# Mutations in an antibody Fv modelled against glutamyl-tRNA reductase

The binder covered two helical stretches and an adjoining loop of glutamyl-tRNA reductase from Lentilactobacillus, a surface mixing small, aromatic and charged side chains. All structures and outcomes were computed from predicted complexes, and none was measured.

Target sequence: MFVIYIGLDFKKLPLDIRENFVFSKSELPAANSALNSEKSILENVILSTCNRTEIYAVVDQIHTGQYYLKRFLARWFNVSLKEIEKFGSYSIKTGRDYSFI

Starting Fv: VH: DVQLQESGPSLVKPSQTLSLTCSVTGDSVSSRDWSWIRKFPGNRLEYMGYVDMRGITTYNPSLKSRISITRDTSKNQYYLDLNSVTTEDTATYYCANYNAVYWGQGTLVTVSA VL: DIVLTQSPATLSVTPGNSVSLSCRASQSVKRFLHWYQQKSHESPRLLIKYATILMSGIPSRFSGSGSGTDFTLSINSVETEDFGMYFCQQTNSEPLTFGGGTKLEIK

The predicted pose of the binder on its target:
Amino acid sequence: MFVIYIGLDFKKLPLDIRENFVFSKSELPAANSALNSEKSILENVILSTCNRTEIYAVVDQIHTGQYYLKRFLARWFNVSLKEIEKFGSYSIKTGRDYSFI
Amino acid sequence: DVQLQESGPSLVKPSQTLSLTCSVTGDSVSSRDWSWIRKFPGNRLEYMGYVDMRGITTYNPSLKSRISITRDTSKNQYYLDLNSVTTEDTATYYCANYNAVYWGQGTLVTVSA
Amino acid sequence: DIVLTQSPATLSVTPGNSVSLSCRASQSVKRFLHWYQQKSHESPRLLIKYATILMSGIPSRFSGSGSGTDFTLSINSVETEDFGMYFCQQTNSEPLTFGGGTKLEIK
């Protein structure tokens, strides 16, 4: 069981897609539920502010989990997977670190 | 920005293969998941299948033995092949991205002798 | 396959009145239920994603509610441009499926 992270810094996004990477407060329950339904995603939390969107996920496999996390974002925001990969900041935490959920 | 355009024959004979092209502009065909959806006479919609960015396909089981969805990144196109058509395959065929925000205009394909 | 049953099949309404369209799933689709509009001679248009989230550019007279198996699309003060077909779609389970549609016609 692993913890993965993706961050999207809105200052690094092209203007035409920047507005599409914000989760409103009213969207967050549906977005968290949709992400939790993706393969390999066991637990998740979405943090979205005016400056960036951050997602933490507990996954059963790192590479599979990263793919489905990125696919969720691409599908939710209607952007290409390459744009998610280009503009996202990624990290992986190993072991039983589960404190953010 | 993203535009989709279907092309192909409007008339196909029974037992032949229906082949359609979707031309994509404003995005790379390799960067998104792309689907085919058809609308029958009587306004019934069917999700036929999609190809994901990895090139992996998912087909409606009702069509799995007859359907093929492929891509050509050099032409920025993706394709539908539907084998062994019958008059029951007469429909308007749409290309769309997976979450169906972008749709082509649709092309009517009639299957008749 | 998850069957989506839409009712009524046809709904006649005088402009200015409000309507509700039903979509019922044969098993839970959680919140993975989406609503489309298709006017005559046009491609379908996504109105509402994930049961309740209104798409950008869609008039606020449209709203969605429900979860699990019972879903509703509501149109407050129907306008003549709202005439057409309305479809629900689920993306909880493959194959992805559509409802049979509701025809909204102007009385």
């Amino acid at each position: 069981m692993f913890v993965i992270y993706i961050g999207l810094d809105f200052k690094k996004l092209p203007l035409d897609i920047r507005e599409n990477f914000v989760f409103s407060k009213s969207e967050l329950p549906a977005a968290n539920s949709a992400l939790n339904s993706e393969k390999s995603i066991l637990e998740n939390v979405i943090l979205s502010t005016c400056n960036r969107t951050e997602i933490y996920a507990v996954v059963d496999q790192i590479h599979t989990g990263q793919y489905y996390l990125k696919r969720f974002l691409a599908r939710w925001f209607n952007v290409s997977l390459k744009e998610i990969e280009k503009f996202g900041s990624y990290s992986i935490k190993t072991g039983r670190d589960y404190s953010f959920i | 920005d993203v535009q989709l355009q279907e092309s192909g024959p409007s008339l196909v004979k029974p037992s032949q293969t229906l082949s359609l092209t979707c031309s994509v502009t404003g995005d790379s065909v390799s960067s998104r998941d792309w689907s085919w959806i058809r609308k029958f006479p009587g306004n019934r919609l069917e999700y036929m299948g999609y190809v994901d960015m990895r090139g992996i396909t998912t087909y409606n089981p009702s069509l799995k033995s007859r359907i093929s969805i492929t891509r050509d990144t050099s032409k920025n196109q993706y394709y539908l092949d539907l084998n062994s058509v019958t008059t029951e395959d007469t429909a308007t065929y749409y290309c769309a991205n997976y979450n169906a925000v972008y749709w082509g205009q649709g092309t009517l394909v009639t299957v008749s002798a | 396959d998850i069957v989506l049953t839409q009712s009524p099949a046809t709904l006649s309404v005088t402009p200015g009145n409000s309507v509700s369209l039903s979509c019922r799933a044969s098993q839970s689709v959680k919140r993975f239920l989406h609503w489309y509009q298709q006017k005559s001679h046009e491609s379908p248009r996504l109105l509402i994603k994930y049961a309740t989230i209104l798409m950008s550019g869609i008039p606020s007279r449209f709203s969605g509610s429900g979860s699990g198996t019972d879903f509703t699309l509501s149109i407050n003060s129907v306008e003549t441009e709202d005439f057409g077909m309305y479809f629900c779609q689920q993306t909880n389970s493959e194959p992805l499926t559509f409802g049979g549609g509701t025809k909204l016609e102007i009385k």

HC and LC mark the binder's heavy and light chains, each numbered sequentially. The parent sequence was the best design at the time of each step.

## Step 1

HC Ser31Asp + HC Met53Arg replaced a serine that met target Ser80 and the Leu81 backbone, and a methionine resting on Leu81. The pair yielded a binder predicted to grip far less firmly than the parent sequence. No reliable pose emerged; charge beside the hydrophobic leucine may have been unfavorable.

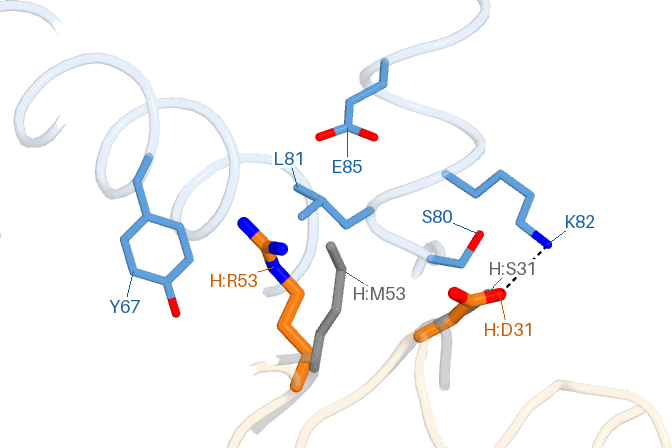
HC Ser31Asp + HC Met53Arg near target Tyr67, Ser80 and Leu81, with old side chains gray, new ones orange and target residues blue. Dashes in these pictures mark polar contacts in a single prediction; a bond that most other predictions lack is treated as absent in the text.

## Step 2

HC Tyr102Phe + LC Phe32Leu altered a tyrosine hydrogen-bonded to target Asn78 and a ring lying against Ala34 and Ser37. The variant seemed, in the model, to bind about as strongly as the parent sequence. HC Phe102 still touched Asn78 and LC Leu32 reached only Ala34, suggesting that the lost contacts mattered little.

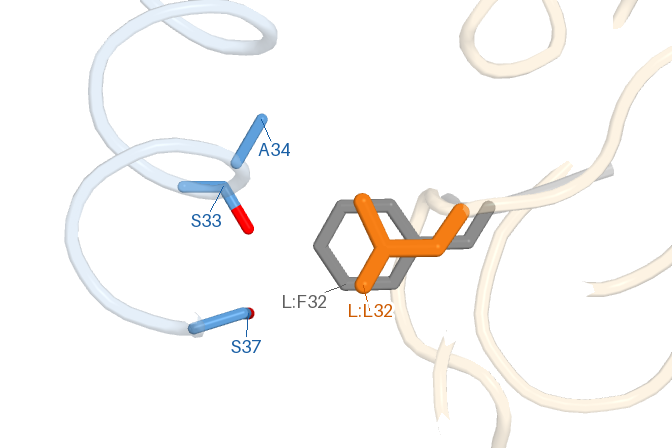
LC Phe32Leu beside target Ser33, Ala34 and Ser37.

## Step 3

LC Lys49Arg changed a framework residue that leaned on target Trp76 and hydrogen-bonded to its backbone. Predicted affinity improved, and the variant became the parent sequence. Arginine kept both interactions, while HC Met53 gained contact with target Tyr67, HC Arg54 with Tyr68, and LC Phe32 with Ser33. The flat guanidinium group may have seated the Fv better against the tryptophan.

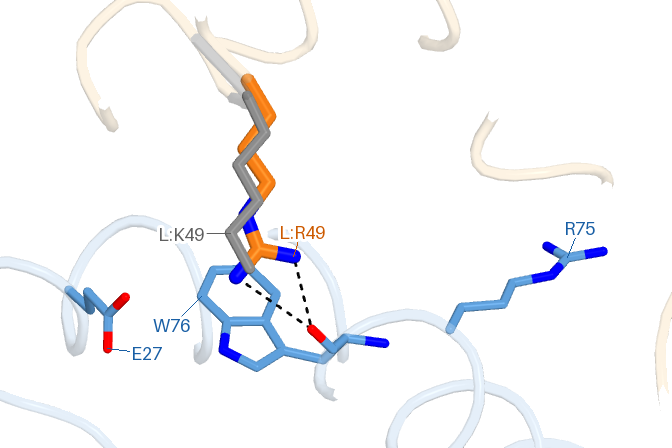
LC Lys49Arg with target Glu27, Arg75 and Trp76.

## Step 4

HC Asp27Ala + HC Tyr102Asn removed an aspartate grazing target Ser80 and the ring bonded to Asn78. In simulations, the variant bound about as favorably as the parent sequence. HC Ala27 made no lasting contact, but HC Asn102 and HC Asn99 hydrogen-bonded to Asn78, so the ring appeared dispensable.

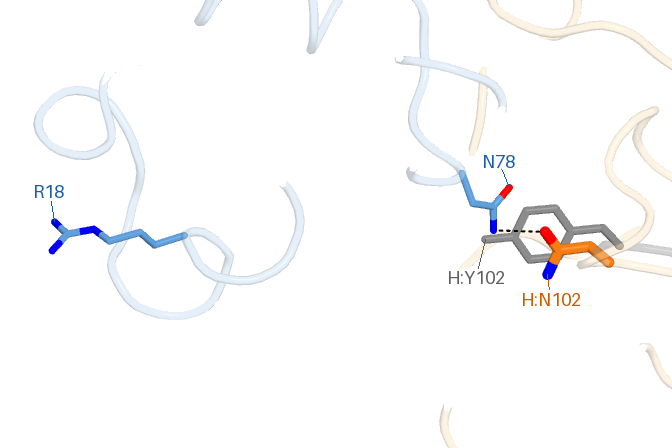
HC Tyr102Asn near target Arg18 and Asn78.

## Step 5

HC Arg54Trp + HC Tyr102Arg exchanged an arginine contacting target Tyr67 and Tyr68, and the tyrosine at Asn78. The resulting binder had a far weaker predicted grip than the parent sequence. HC Trp54 touched only Tyr67, and HC Arg102 scarcely reached Asn78. Poor accommodation of either new side chain could have been responsible.

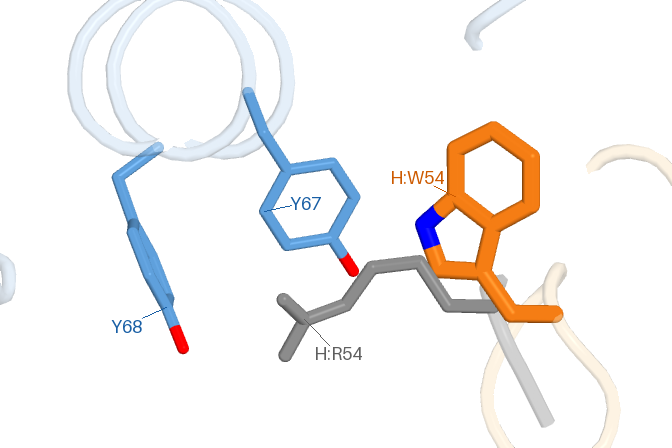
HC Arg54Trp beside target Tyr67 and Tyr68.

## Step 6

HC Ser31Gly + HC Arg32Trp changed the serine at target Ser80 and Leu81, and an arginine that hydrogen-bonded to Asn78 and lay along Val79 and Ser80. The modelled variant appeared to bind more strongly and became the parent sequence. HC Gly31 kept the backbone bond to Leu81, while HC Trp32 covered Asn78 through Ser80. Broad aromatic packing may have outweighed the lost hydrogen bonds, although neither mutation was tested alone.

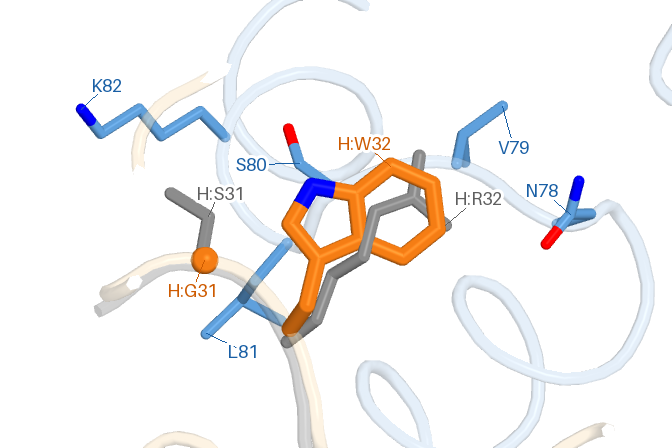
HC Ser31Gly + HC Arg32Trp along target Asn78 through Lys82.

## Step 7

HC Asp33Glu + LC Phe32Ser lengthened the acid paired with target Arg75 and removed the ring over Ser33, Ala34 and Ser37. Predicted affinity stayed near that of the parent sequence. HC Glu33 preserved the salt bridge and reached Arg71, whereas LC Ser32 lost touch with the target. Either the ring contributed little or the changes offset each other.

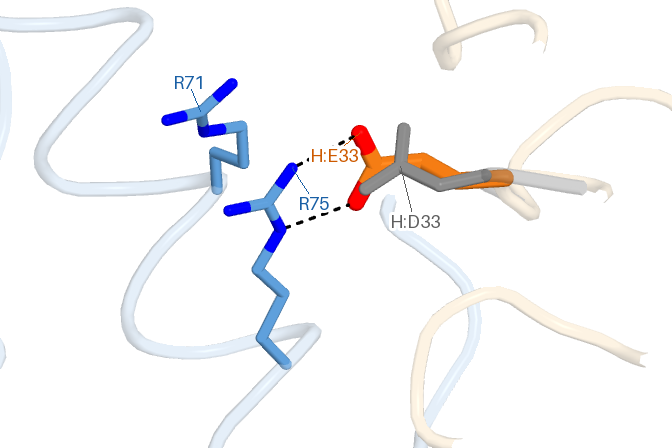
HC Asp33Glu with target Arg71 and Arg75.

## Step 8

LC Phe32Tyr + LC Arg49Lys modified the same ring and the arginine against target Trp76. In the simulated complex, binding was far less favorable than for the parent sequence. LC Tyr32 hydrogen-bonded to Ser37 and the Ser33 and Ala34 backbone; LC Lys49 kept only its backbone bond to Trp76. Neighboring LC contacts with Pro29 and Ala30 vanished, possibly because the hydroxyl displaced the chain.

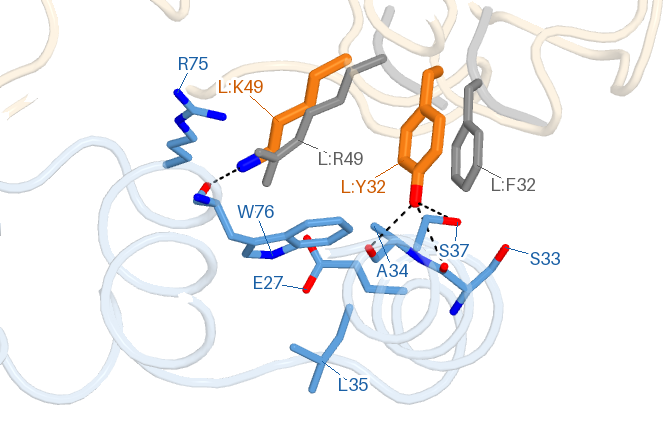
LC Phe32Tyr + LC Arg49Lys near target Ser33, Ala34, Ser37 and Trp76.

## Step 9

HC Asp33Glu + LC Arg49Lys altered the partners of target Arg75 and Trp76. They yielded a binder expected to hold about as firmly as the parent sequence. Glutamate again bridged to Arg75 and touched Arg71, perhaps compensating for the lysine's lost packing against Trp76. This cast suspicion on LC Tyr32 in step 8.

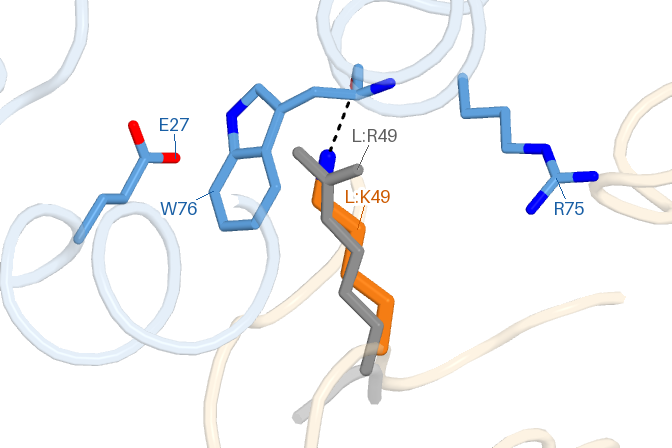
LC Arg49Lys with target Glu27, Arg75 and Trp76.

## Step 10

HC Asp33Glu + HC Met53Phe changed the acid at target Arg75 and a methionine then touching Arg71 and Leu81. The variant seemed to bind more strongly in the model, and both mutations entered the parent sequence. The salt bridge persisted, and HC Phe53 nestled among Tyr67, Arg71, Ala74 and Leu81. Fuller hydrophobic packing was a plausible cause, though this mutation was not isolated.

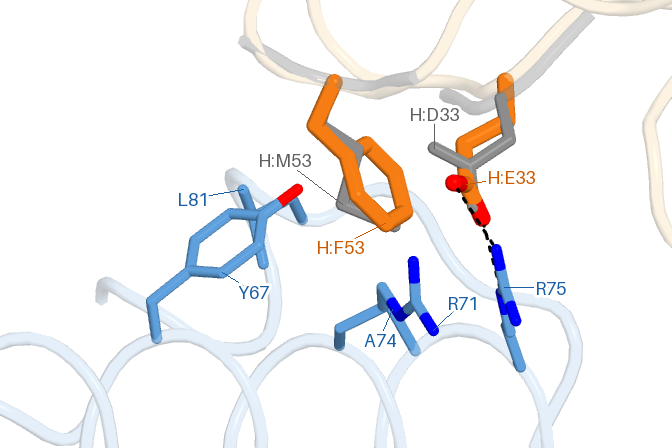
HC Asp33Glu + HC Met53Phe among target Tyr67, Arg71, Ala74, Arg75 and Leu81.

## Step 11

HC Asn97His + LC Tyr50Lys replaced an asparagine bonded to target Asn78 and a ring spanning Ala30, Ala34 and Trp76. Computed affinity fell far below that of the parent sequence. The pose shifted, leaving HC His97 without a stable partner and LC Lys50 at Phe77 and the Trp76 backbone. Either original residue may have anchored the Fv.

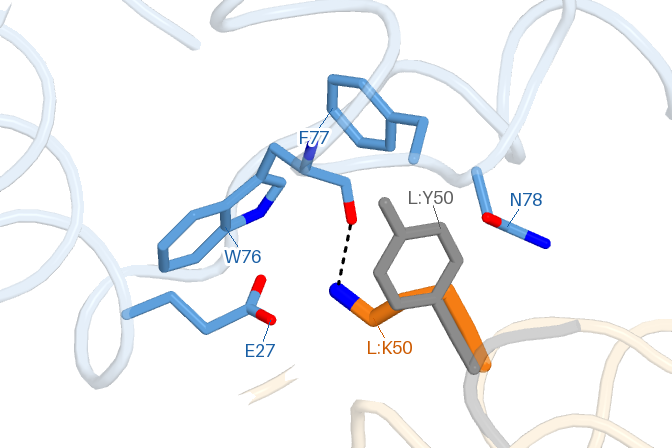
LC Tyr50Lys near target Trp76 and Phe77, with the old binder superimposed on the new pose.

## Step 12

HC Arg54Gly + HC Tyr98Gln removed an arginine bonded to target Tyr67 and a ring against Arg75. In simulations, this variant bound roughly as favorably as the parent sequence. HC Gly54 made no persistent contact, while HC Gln98 touched and hydrogen-bonded to Arg75. That bond may have balanced the losses, which included the link from HC Asn97 to Asn78.

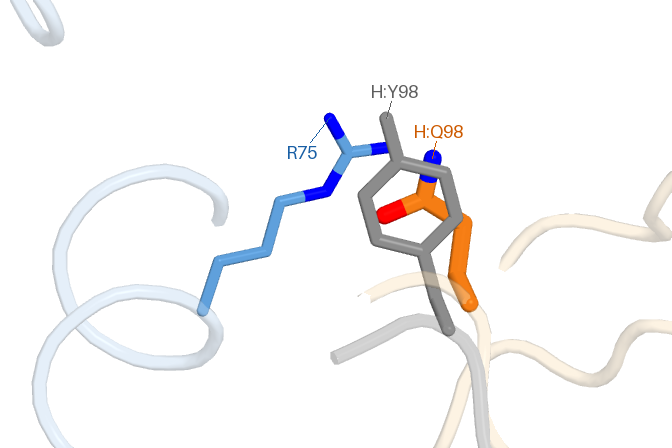
HC Tyr98Gln beside target Arg75.

## Step 13

HC Glu33Tyr replaced the salt-bridge partner of target Arg75. It yielded a binder predicted to grip far less firmly than the parent sequence. The complex could not be placed with confidence, probably because a bulky, neutral ring could neither fit nor balance the arginine's charge.

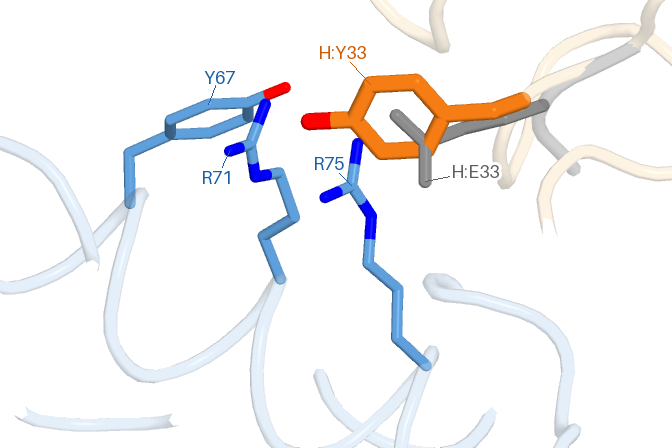
HC Glu33Tyr near target Tyr67, Arg71 and Arg75, with the variant superimposed on the earlier pose.

## Step 14

HC Asn99His changed an amide that touched target Arg75 and hydrogen-bonded to its backbone and to Asn78. The modelled variant appeared to bind less strongly than the parent sequence. Histidine still touched Arg75 but formed neither bond, suggesting that the site required the amide's geometry.

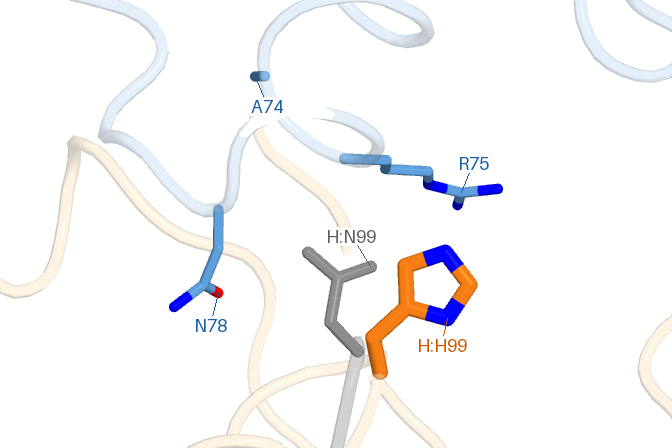
HC Asn99His with target Ala74, Arg75 and Asn78.

## Step 15

HC Tyr50Thr shortened a residue that only brushed target Arg71 and Arg75. Predicted affinity was essentially retained from the parent sequence. Threonine lost touch with the target and HC Glu33 gained contact with Arg71, so the ring had apparently contributed little.

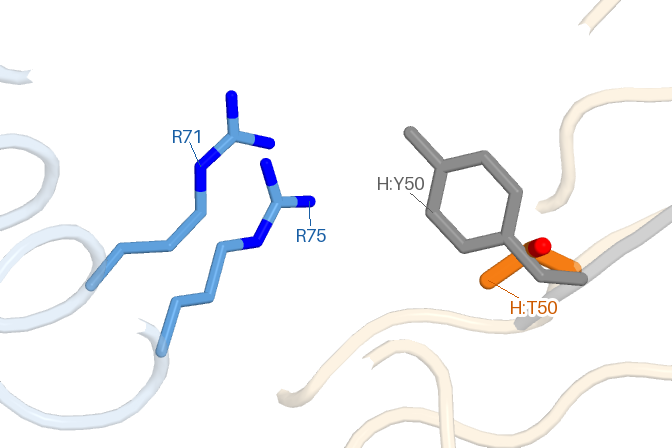
HC Tyr50Thr near target Arg71 and Arg75.

## Step 16

HC Tyr50Arg + LC Phe32Tyr altered that same tyrosine and the ring over target Ser33, Ala34 and Ser37. Simulated binding was far less favorable than for the parent sequence. HC Arg50 brought positive charge close to Arg75, a likely repulsion. LC Tyr32 hydrogen-bonded to Ser33 and Ser37 but, as in step 8, accompanied a large decline; either mutation could have contributed.

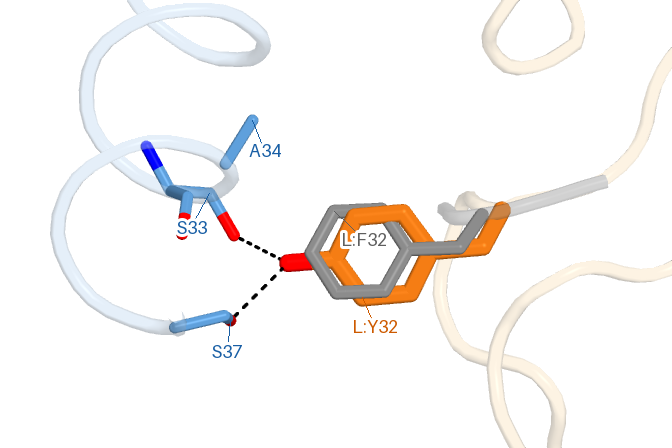
LC Phe32Tyr beside target Ser33, Ala34 and Ser37.

## Step 17

HC Trp32Tyr + HC Arg54Ile changed the ring covering target Asn78 through Ser80 and the arginine at Tyr67. The resulting binder had a weaker predicted grip than the parent sequence. HC Tyr32 no longer reached Asn78, HC Gly31 lost its bond to Ser80, and HC Ile54 hardly met Tyr67. Since HC Gly54 had been tolerated, the smaller ring was the likelier cause.

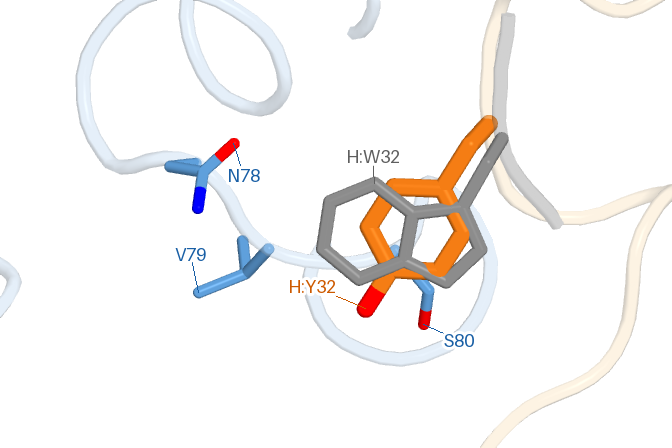
HC Trp32Tyr along target Asn78, Val79 and Ser80.

## Step 18

LC Arg31Tyr + LC Arg49Lys replaced arginines resting on target Pro29 and Ala30, and on Trp76, respectively. In the model, the variant seemed to bind about as strongly as the parent sequence. LC Tyr31 extended coverage to Ser33 and LC Lys30 bonded to Ser37, perhaps offsetting the packing lost by LC Lys49, Phe32 and Tyr50.

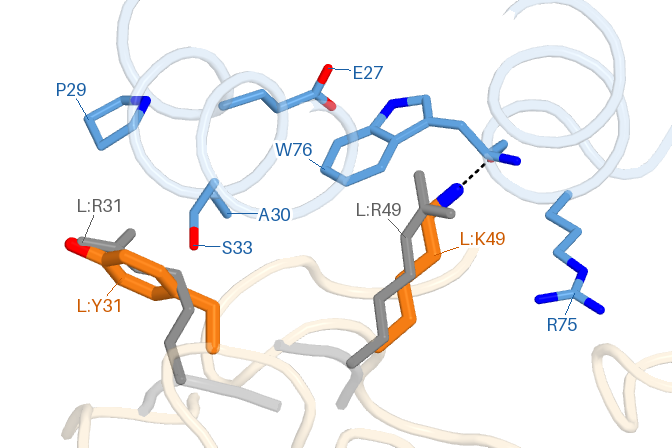
LC Arg31Tyr + LC Arg49Lys near target Pro29, Ala30, Ser33 and Trp76.

## Final design

The best design, from step 10, carried HC Ser31Gly + HC Arg32Trp + HC Asp33Glu + HC Met53Phe + LC Lys49Arg. Its interface was confidently modelled, and it was predicted to bind far better than the starting Fv.

Final Fv: VH: DVQLQESGPSLVKPSQTLSLTCSVTGDSVSGWEWSWIRKFPGNRLEYMGYVDFRGITTYNPSLKSRISITRDTSKNQYYLDLNSVTTEDTATYYCANYNAVYWGQGTLVTVSA VL: DIVLTQSPATLSVTPGNSVSLSCRASQSVKRFLHWYQQKSHESPRLLIRYATILMSGIPSRFSGSGSGTDFTLSINSVETEDFGMYFCQQTNSEPLTFGGGTKLEIK

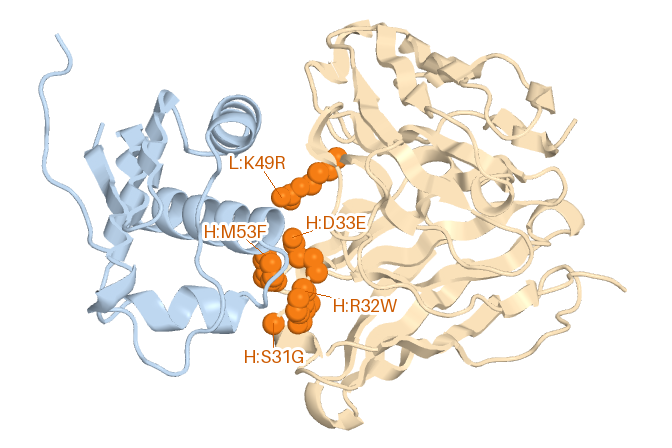
The final complex, with the target pale blue, the binder pale orange and side chains differing from the start as orange spheres.

## What the predictions favored

The interface centered on target Arg75 through Leu81. The clearest preferences were an acid at HC 33 for Arg75, asparagine at HC 99 for the Arg75 backbone and Asn78, and arginine at LC 49 against Trp76, although lysine was tolerated in some combinations. Paired mutations favored glycine at HC 31 with tryptophan at HC 32 along the target loop, and phenylalanine at HC 53 between target Tyr67 and Leu81. They also supported keeping HC Asn97 and LC Tyr50.

HC 50, 54, 98 and 102 and LC 32 accepted certain smaller side chains. The predictions argued against tyrosine at HC 33 and histidine at HC 99 and, less directly, against charge beside target Leu81, positive charge near Arg75, the HC Trp54 and Arg102 pair, and tyrosine at LC 32 despite its added hydrogen bonds.